Researcher: The target is a LysR family transcriptional regulator from Bacillaceae, possibly just one domain of it: MNFDQMEHIVTVANEKSITKAADKLYISTSGLSQSITQLEMELGIKIFNRSKKNITPTFEGEIVISTASTILKNINEMNNKLSYYKNDNELHLKIYIAPTFFYPLQEFMVKFHLEKKKSNF

The starting binder is a nanobody: EVQLVESGGGLVQPGGSLRLSCAASDYSIRTYNRGWYRQAPGKGREFVAAIYKGGITFYADSVKGRFTISRDNSKNTVYLQMNSLRAEDTAVYYCAAYSGYFGGLAYWGQGTQVTVSS

Computed backbone of the complex, before any changes:
């Protein structure tokens, strides 16, 4: 299970419509449906009941959707803690690299900060 | 180049309301997650609220129930409705746009001042 799949199922549950969810997610309805089906195959369960009128979670689907929502919340909380820590880390990072580098230190710290964000994904 | 422009800050009495806006210059960031952060004098930057491209929202505990984040993708704009304002809400409010789920490369606005005072 990946984070896109987590956002997909939580968004479909909130919108109660694959079409509306796909529009908000900027993907095709067929692409969103395929993402959900792939996750259902991986888990060995159905997450949604798909009638022509309505899309509703199954019993097992509620467990997966609730878990996905909690995981996304925890990632957001981690990002918030790291964002607060980044203000201290700009000073700490300056101290950490100062013994090994001369000029220009400020340009390096800004560039390193940006590259660190890219490399940590 | 992406530019984010905040507006709607100002001076307001405790218990009052303000609505902040964050317009983006580039349509490409409508698939980005958007958020609001704030920084009070002498303090670090604090998370306020976030909204994902699919509409999932998150709030800091200190603002939950009082603030509402929303987005209008047709205007490439994110809003922060701020109700029941308190003195501790006084800060410069920054909007941000970032891709993915881990706070990667972010674009930041210049900030708008919110002052809650009698």
């Amino acid at each position: 299970m990946n984070f896109d799949q987590m956002e997909h199922i939580v968004t479909v549950a909130n919108e109660k419509s694959i079409t509306k969810a796909a529009d908000k997610l900027y993907i095709s309805t067929s692409g969103l449906s395929q993402s959900i089906t792939q996750l259902e195959m991986e888990l060995g369960i159905k997450i949604f009941n798909r009638s022509k009128k309505n899309i509703t979670p199954t019993f097992e689907g509620e467990i997966v959707i609730s878990t996905a929502s909690t995981i996304l919340k925890n990632i957001n909380e981690m990002n918030n803690k790291l964002s607060y820590y980044k203000n201290d880390n700009e000073l700490h990072l300056k101290i950490y690299i100062a013994p090994t580098f001369f000029y220009p230190l400020q340009e390096f710290m800004v560039k390193f900060h940006l590259e660190k964000k890219k490399s940590n994904f | 180049e992406v530019q984010l422009v905040e507006s709607g800050g100002g001076l307001v009495q405790p218990g009052g309301s303000l609505r902040l806006s964050c317009a983006a210059s580039d349509y490409s960031i409508r698939t980005y997650n958007r958020g609001w952060y704030r920084q009070a004098p002498g303090k670090g930057r604090e998370f306020v609220a976030a909204i994902y491209k699919g509409g999932i929202t998150f709030y800091a505990d200190s603002v939950k129930g009082r603030f509402t984040i929303s987005r209008d993708n047709s205007k490439n704009t994110v809003y922060l409705q701020m109700n029941s304002l308190r003195a501790e809400d006084t800060a410069v409010y920054y909007c941000a746009a970032y891709s993915g789920y881990f706070g990667g490369l972010a674009y930041w606005g210049q900030g708008t001042q919110v002052t809650v005072s009698s």

Numbering sequentially along each chain, how does the binder sit?

Modeller: The structures here are generated by computer, and the effects on binding are predicted from them rather than measured. The binder lies across a mostly helical surface. In its CDR3 loop, Tyr101 rests against the target's Phe3, Asp4, Glu7 and Leu72, while Phe102 meets target Phe3, Ile75 and Met78. In CDR2, Tyr52, Lys53, Gly54 and Ile56 surround target Glu7, with Lys53 forming a salt bridge, and Phe58 lies on target Leu72, Lys73 and Asn76. In CDR1, Arg30 and Thr31 touch the target's loop residue Tyr26.

Researcher: The starting design is our first reference. Would swapping it for the Tyr52Val and Ile56Leu variant improve our binder?

Modeller: No, a predicted setback. Binder Tyr52 and Ile56 both lean on target Glu7, and Ile56 also reaches target Val10. The variant cannot be placed reliably, so its contacts are unknown. Both side chains change shape, and either could be responsible.

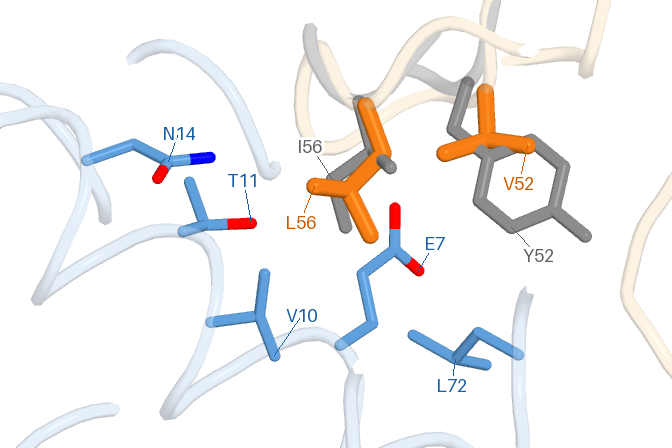
Tyr52Val and Ile56Leu are overlaid on the reference pose, with old side chains gray, new ones orange, and target Glu7, Val10, Thr11, Asn14 and Leu72 blue. The close-ups each come from a single predicted structure, whose polar contacts are dashed; the text follows the consensus of the predictions, so the two can differ.

Researcher: A colleague asks whether Tyr101Lys with Leu105Lys binds more poorly or more strongly than the reference.

Modeller: More poorly, by prediction. Besides packing its ring, binder Tyr101 hydrogen-bonds to target Asp4 and Glu7, whereas binder Leu105 has no lasting contact. No dependable pose emerges for the variant. Lysine might seem suited to those acids, but it lacks a flat packing surface. That may matter, though this round doesn't separate the changes.

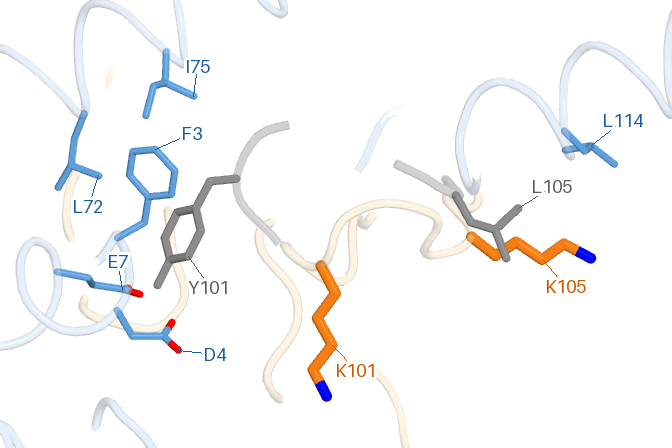
Tyr101Lys and Leu105Lys are overlaid on the reference pose near target Phe3, Asp4, Glu7 and Leu72.

Researcher: Characterise the effect of Thr31Phe with Gly54Asp.

Modeller: Unfavourable: modelled binding suffers. Binder Thr31 touches target Tyr26, and binder Gly54 makes a backbone hydrogen bond to target Glu7. The variant's placement is uncertain. An aspartate could repel that glutamate, but the bulky phenylalanine may also contribute.

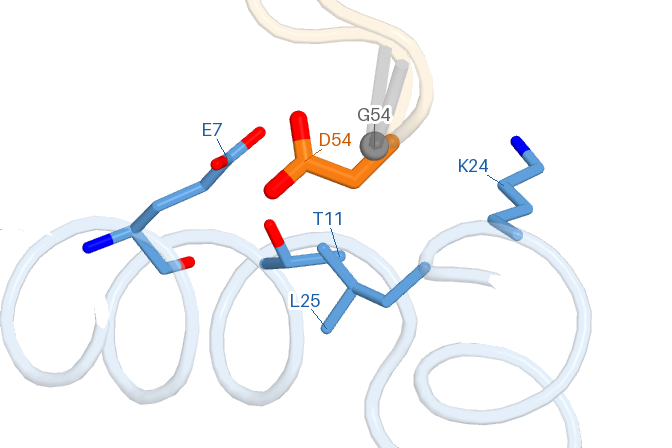
Gly54Asp is overlaid on the reference pose near target Glu7, Thr11, Lys24 and Leu25.

Researcher: Where does Tyr52Leu land relative to the reference?

Modeller: Above it in the predictions, so it becomes the reference. The binder's tyrosine packs against target Glu7, while leucine only grazes it. A smaller side chain may fit more comfortably here, but the contacts alone don't explain the gain.

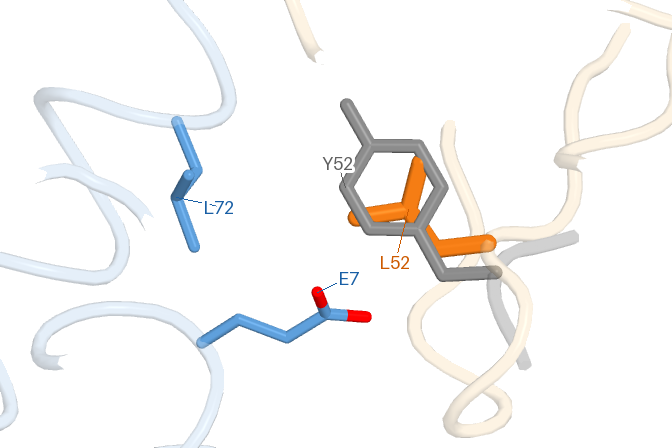
Tyr52Leu is shown with target Glu7 and Leu72.

Researcher: Does Thr31Pro with Gly104Asn improve binding?

Modeller: No, it makes predicted binding worse. Proline keeps the threonine's contact with target Tyr26, and binder position 104 has no steady partner before or after. The contacts offer no explanation, though either change could restrict the shapes its loop can adopt.

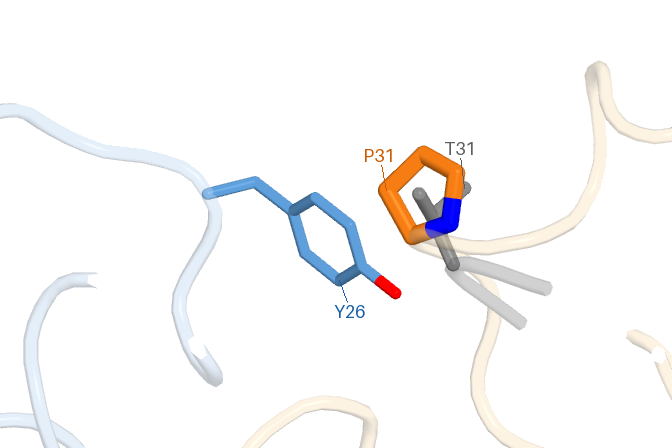
Thr31Pro is shown beside target Tyr26.

Researcher: Would replacing the reference with the Tyr101His variant help?

Modeller: No, that is a computed step back. Histidine still meets target Phe3 and Glu7, and keeps the hydrogen bond to Asp4 and the backbone bond to Asn79. It loses the packing on target Asp4 and Leu72 and the hydrogen bond to Glu7, and binder Lys53 loses its salt bridge. The smaller ring seems to fill this site less well.

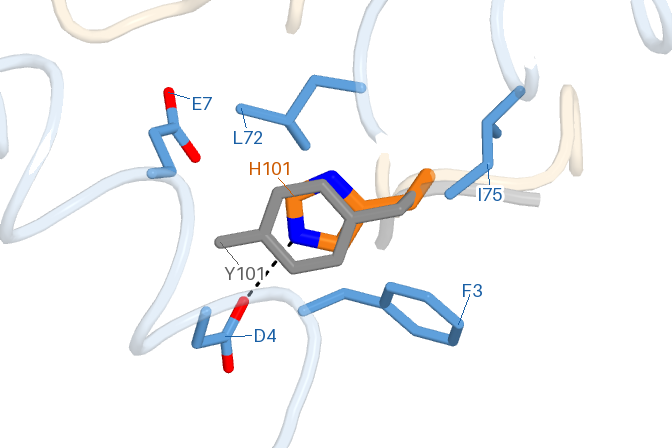
Tyr101His is shown among target Phe3, Asp4, Glu7, Leu72 and Ile75.

Researcher: Is the Tyr101Arg variant a poorer or a stronger binder than the reference?

Modeller: It is predicted to be far poorer. The tyrosine's packing and hydrogen bonds give way to an arrangement too uncertain to describe. Despite target Asp4 and Glu7 nearby, positive charge apparently cannot substitute for an aromatic ring against target Phe3 and Leu72.

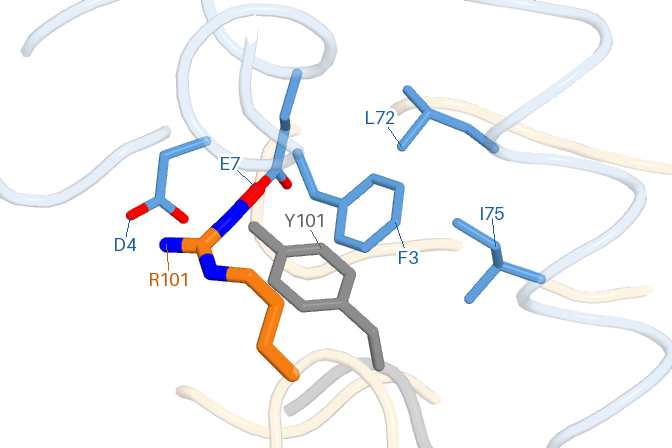
Tyr101Arg is shown among target Phe3, Asp4, Glu7, Leu72 and Ile75.

Researcher: How would you characterise Phe58Leu?

Modeller: Very unfavourable: expected binding falls sharply. Binder Phe58 spans target Leu72, Lys73 and Asn76, and with leucine there is no trustworthy pose. Since leucine is also hydrophobic, this single change suggests that the ring's breadth matters along this helix.

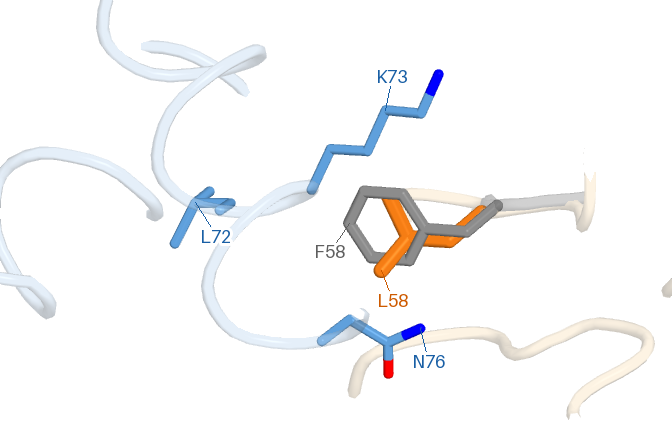
Phe58Leu is shown with target Leu72, Lys73 and Asn76.

Researcher: Where does Gly54Lys with Ile56Ser land?

Modeller: Far below the reference in predicted binding. Both original binder residues engage target Glu7, and the isoleucine also covers target Val10. Their replacements can't be located with confidence. Serine offers less nonpolar surface, and lysine may strain a turn suited to glycine, but their effects can't be separated.

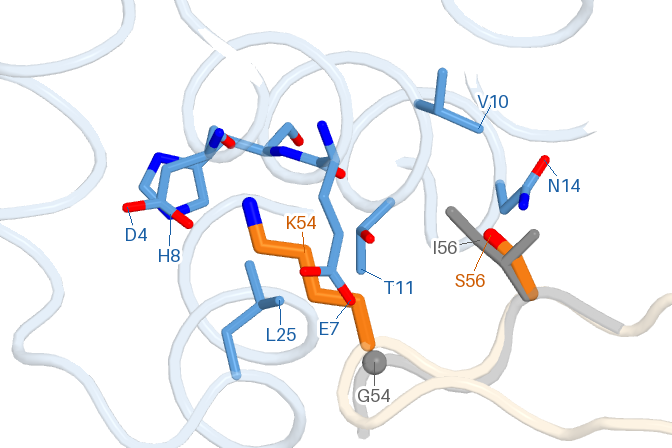
Gly54Lys and Ile56Ser are overlaid on the reference pose near target Glu7, Val10, Thr11 and Leu25.

Researcher: Does Arg30Gln with Phe58Ile improve binding?

Modeller: No, computed binding is much worse. Binder Arg30 rests on target Tyr26 and binder Phe58 on the helix around target Lys73, while the variant finds no convincing placement. Losing the ring is a plausible cause, given Phe58Leu, although the glutamine may add to it.

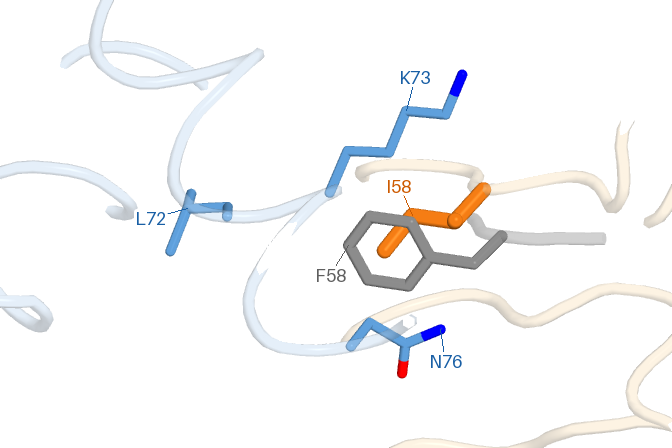
Phe58Ile is shown with target Leu72, Lys73 and Asn76.

Researcher: Would trading the reference for the Arg30His and Leu52Met variant be an improvement?

Modeller: No, it's a predicted sideways move, and the reference stays. Histidine packs against target Tyr26 as arginine does. Methionine makes fuller contact with target Glu7 than leucine, yet the pair brings no net gain.

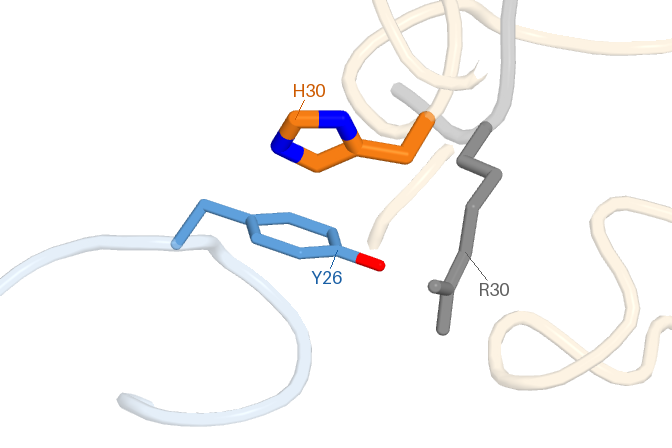
Arg30His is shown beside target Tyr26.

Researcher: My colleague wonders whether Arg30Lys with Tyr98Arg weakens or strengthens binding.

Modeller: It is expected to weaken it greatly. Binder Arg30 lies against target Tyr26, and binder Tyr98 just brushes target Asn76. The new contacts are unresolved. Lysine preserves the charge, making Tyr98Arg the more drastic change, perhaps one that disturbs CDR3, but neither is tested alone.

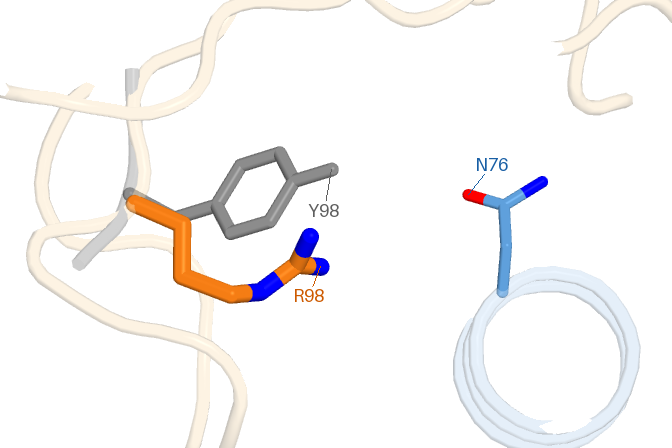
Tyr98Arg is overlaid on the reference pose near target Asn76.

Researcher: Characterise the effect of Thr31Asn with Gly104Glu.

Modeller: Favourable: predicted binding improves, and both changes join Tyr52Leu in the reference. Asparagine keeps the threonine's packing against target Tyr26. Binder Glu104 lightly touches target Tyr96, where glycine has no steady contact. Such small differences don't clearly explain the gain or show which change supplies it.

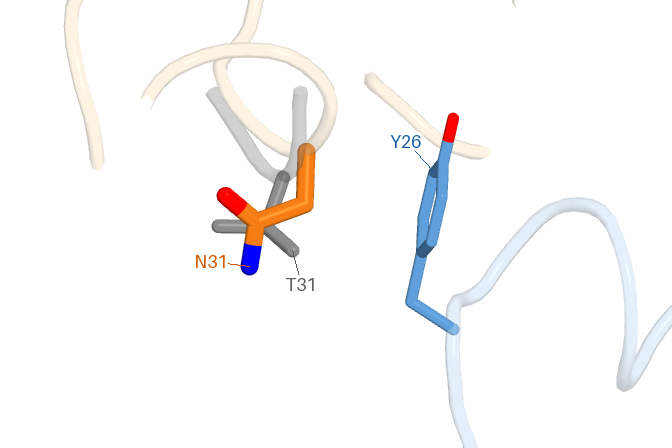
Thr31Asn is shown beside target Tyr26.

Researcher: Where does Phe58Asp stand against this reference?

Modeller: Far below it, as modelled, and without a reliable pose. A short, charged side chain replaces the ring covering target Leu72, Lys73 and Asn76. Any attraction to that lysine apparently fails to make up for the lost packing surface.

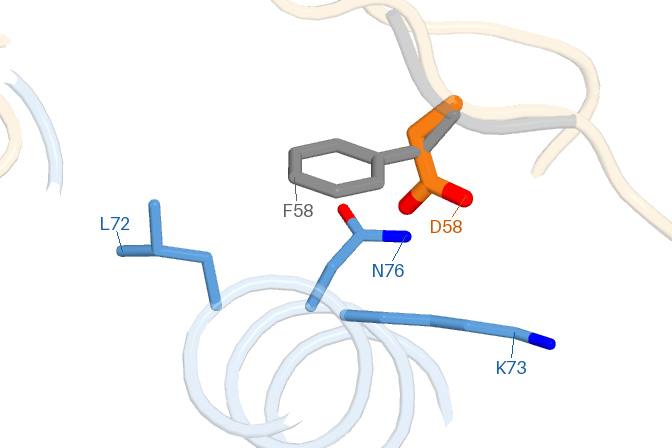
Phe58Asp is overlaid on the reference pose near target Leu72, Lys73 and Asn76.

Researcher: Does Arg30Ser with Phe102Tyr improve binding?

Modeller: No, it worsens predicted binding. In this reference, binder Arg30 both packs against target Tyr26 and makes a backbone hydrogen bond to it, and serine keeps only the bond. Binder Tyr102 retains target Phe3 and Met78 but loses Ile75. Its hydroxyl may suit that nonpolar patch poorly, though either loss could matter.

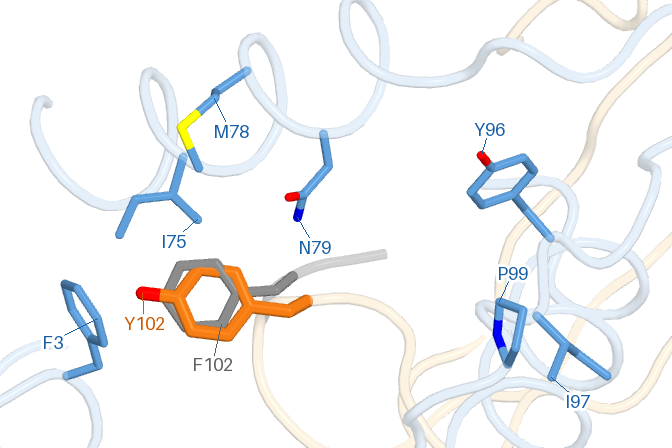
Phe102Tyr is shown with target Phe3, Ile75, Met78 and Asn79.

Researcher: Would switching to the Gly54Tyr and Phe102Leu variant improve our binder?

Modeller: No, a large predicted setback. The reference has binder Gly54 bonded to target Glu7 and binder Phe102 against target Phe3, Ile75 and Met78. How the variant sits is unclear. Tyrosine could crowd the CDR2 turn, leucine could underfill the nonpolar patch, or both.

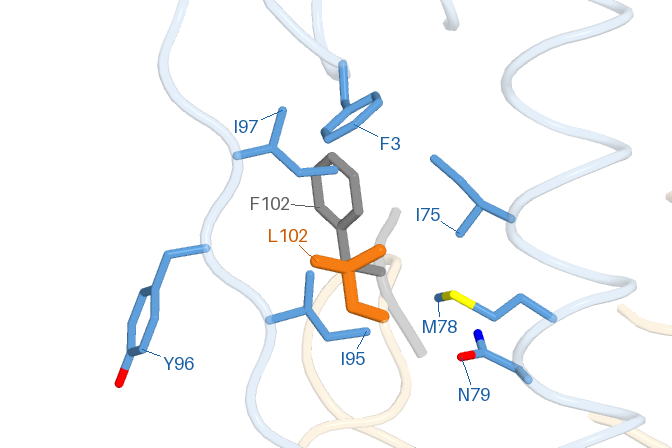
Phe102Leu is shown with target Phe3, Ile75, Met78 and Asn79.

Researcher: In your opinion, does Leu52Asp with Leu105Ile bind more poorly or more strongly than the reference?

Modeller: Much more poorly, by prediction. Binder Leu52 packs against target Glu7 in the current reference, while binder Leu105 has no regular partner. The variant yields no credible pose. Repulsion between aspartate and that glutamate is a reasonable inference, though the round doesn't isolate it.

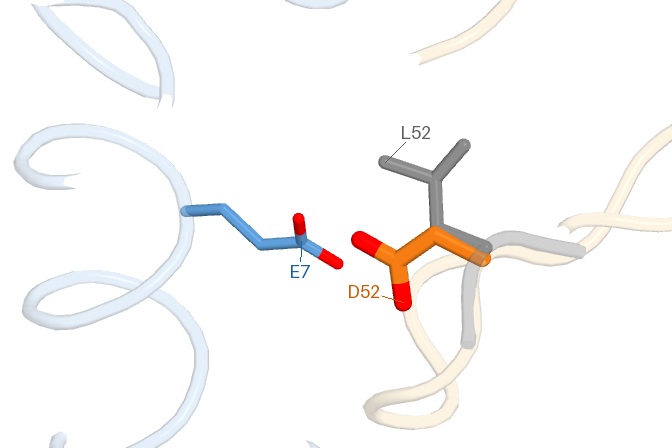
Leu52Asp is overlaid on the reference pose near target Glu7.

Researcher: What is the effect of Lys53Arg with Tyr101Phe?

Modeller: Unfavourable: computed binding suffers. Arginine keeps the salt bridge to target Glu7 and the contact with Leu25. Phenylalanine keeps the ring's packing and the backbone bond to target Asn79 but, lacking a hydroxyl, drops the hydrogen bonds to Asp4 and Glu7. The pose also shifts: binder Leu52 and Gly54 lose their contacts with target Glu7, and binder Asn73 its hydrogen bond to target Tyr26.

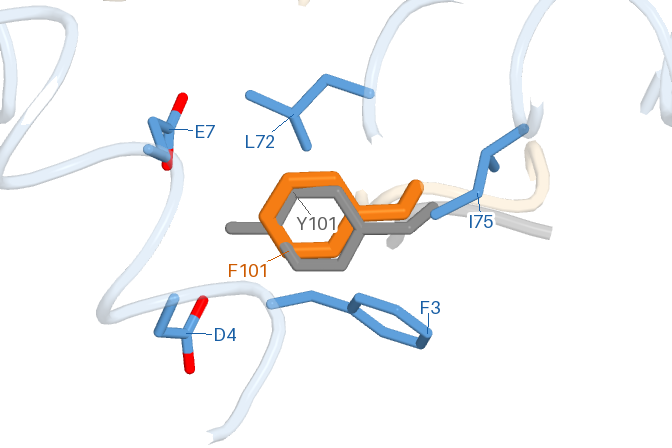
Tyr101Phe is shown among target Phe3, Asp4, Glu7, Leu72 and Ile75.

Researcher: Where does Tyr101Phe with Ala106Ile land?

Modeller: Above the reference in the predictions, so both changes are kept. Phenylalanine again retains the packing and backbone bond while giving up the hydroxyl's bonds. The pose shifts, and binder Leu52 and Gly54 again lose target Glu7. Neither residue at binder position 106 holds a steady contact, so the contacts don't account for the gain. Tyr101Phe thus fares differently with different partners, and its own effect remains unknown.

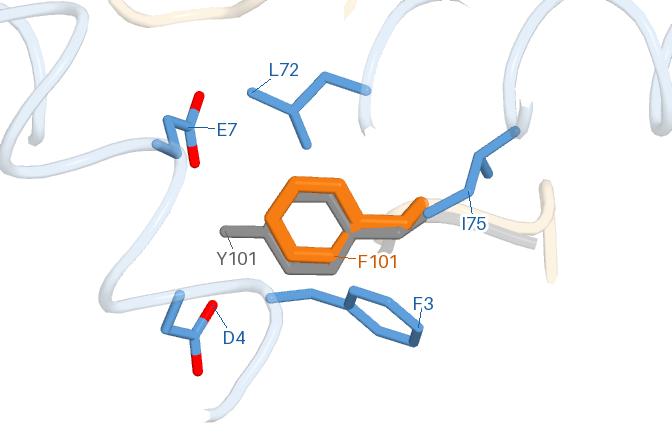
Tyr101Phe is shown among target Phe3, Asp4, Glu7, Leu72 and Ile75.

Researcher: Which design is best overall?

Modeller: The one carrying Thr31Asn, Tyr52Leu, Tyr101Phe, Gly104Glu and Ala106Ile. Its predicted binding is far better than the starting design's, with moderate confidence in the modelled interface. Its sequence is: EVQLVESGGGLVQPGGSLRLSCAASDYSIRNYNRGWYRQAPGKGREFVAAILKGGITFYADSVKGRFTISRDNSKNTVYLQMNSLRAEDTAVYYCAAYSGFFGELIYWGQGTQVTVSS

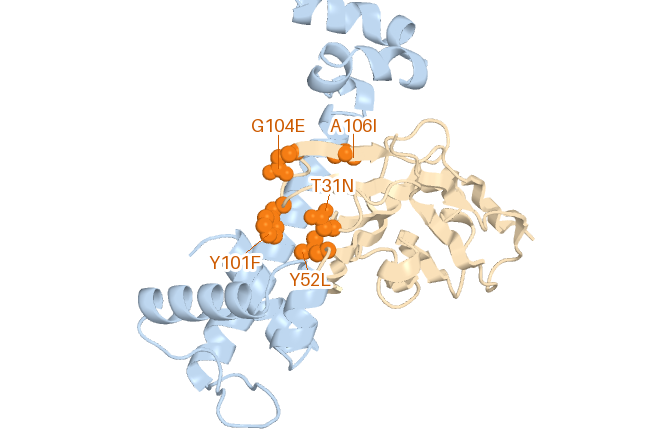
The final complex shows the target in pale blue and the binder in pale orange, with side chains that differ from the start as orange spheres.

Researcher: What does this target want from a binder?

Modeller: The predictions favour aromatic rings against its helices. Binder position 58 wants phenylalanine over target Leu72, Lys73 and Asn76. Binder position 101 wants a six-membered ring, tyrosine or phenylalanine, against target Phe3, Asp4, Glu7 and Leu72. Binder Phe102 appears suited to target Phe3, Ile75 and Met78, though that evidence comes from paired changes.

Around target Glu7, the favoured designs keep the binder's Lys53 salt bridge, Gly54 and Ile56, with a medium-sized nonpolar residue such as leucine at 52. At target Tyr26, the best design packs with Arg30 and Asn31. Its Glu104 and Ile106 each arrive in a successful pair, without proof of individual benefit.

The predictions argue most clearly against aliphatic or acidic replacements at binder position 58, and against histidine or positively charged residues at 101. More tentatively, they disfavour an acid at binder position 52 and any added side chain at 54, both beside the target's Glu7.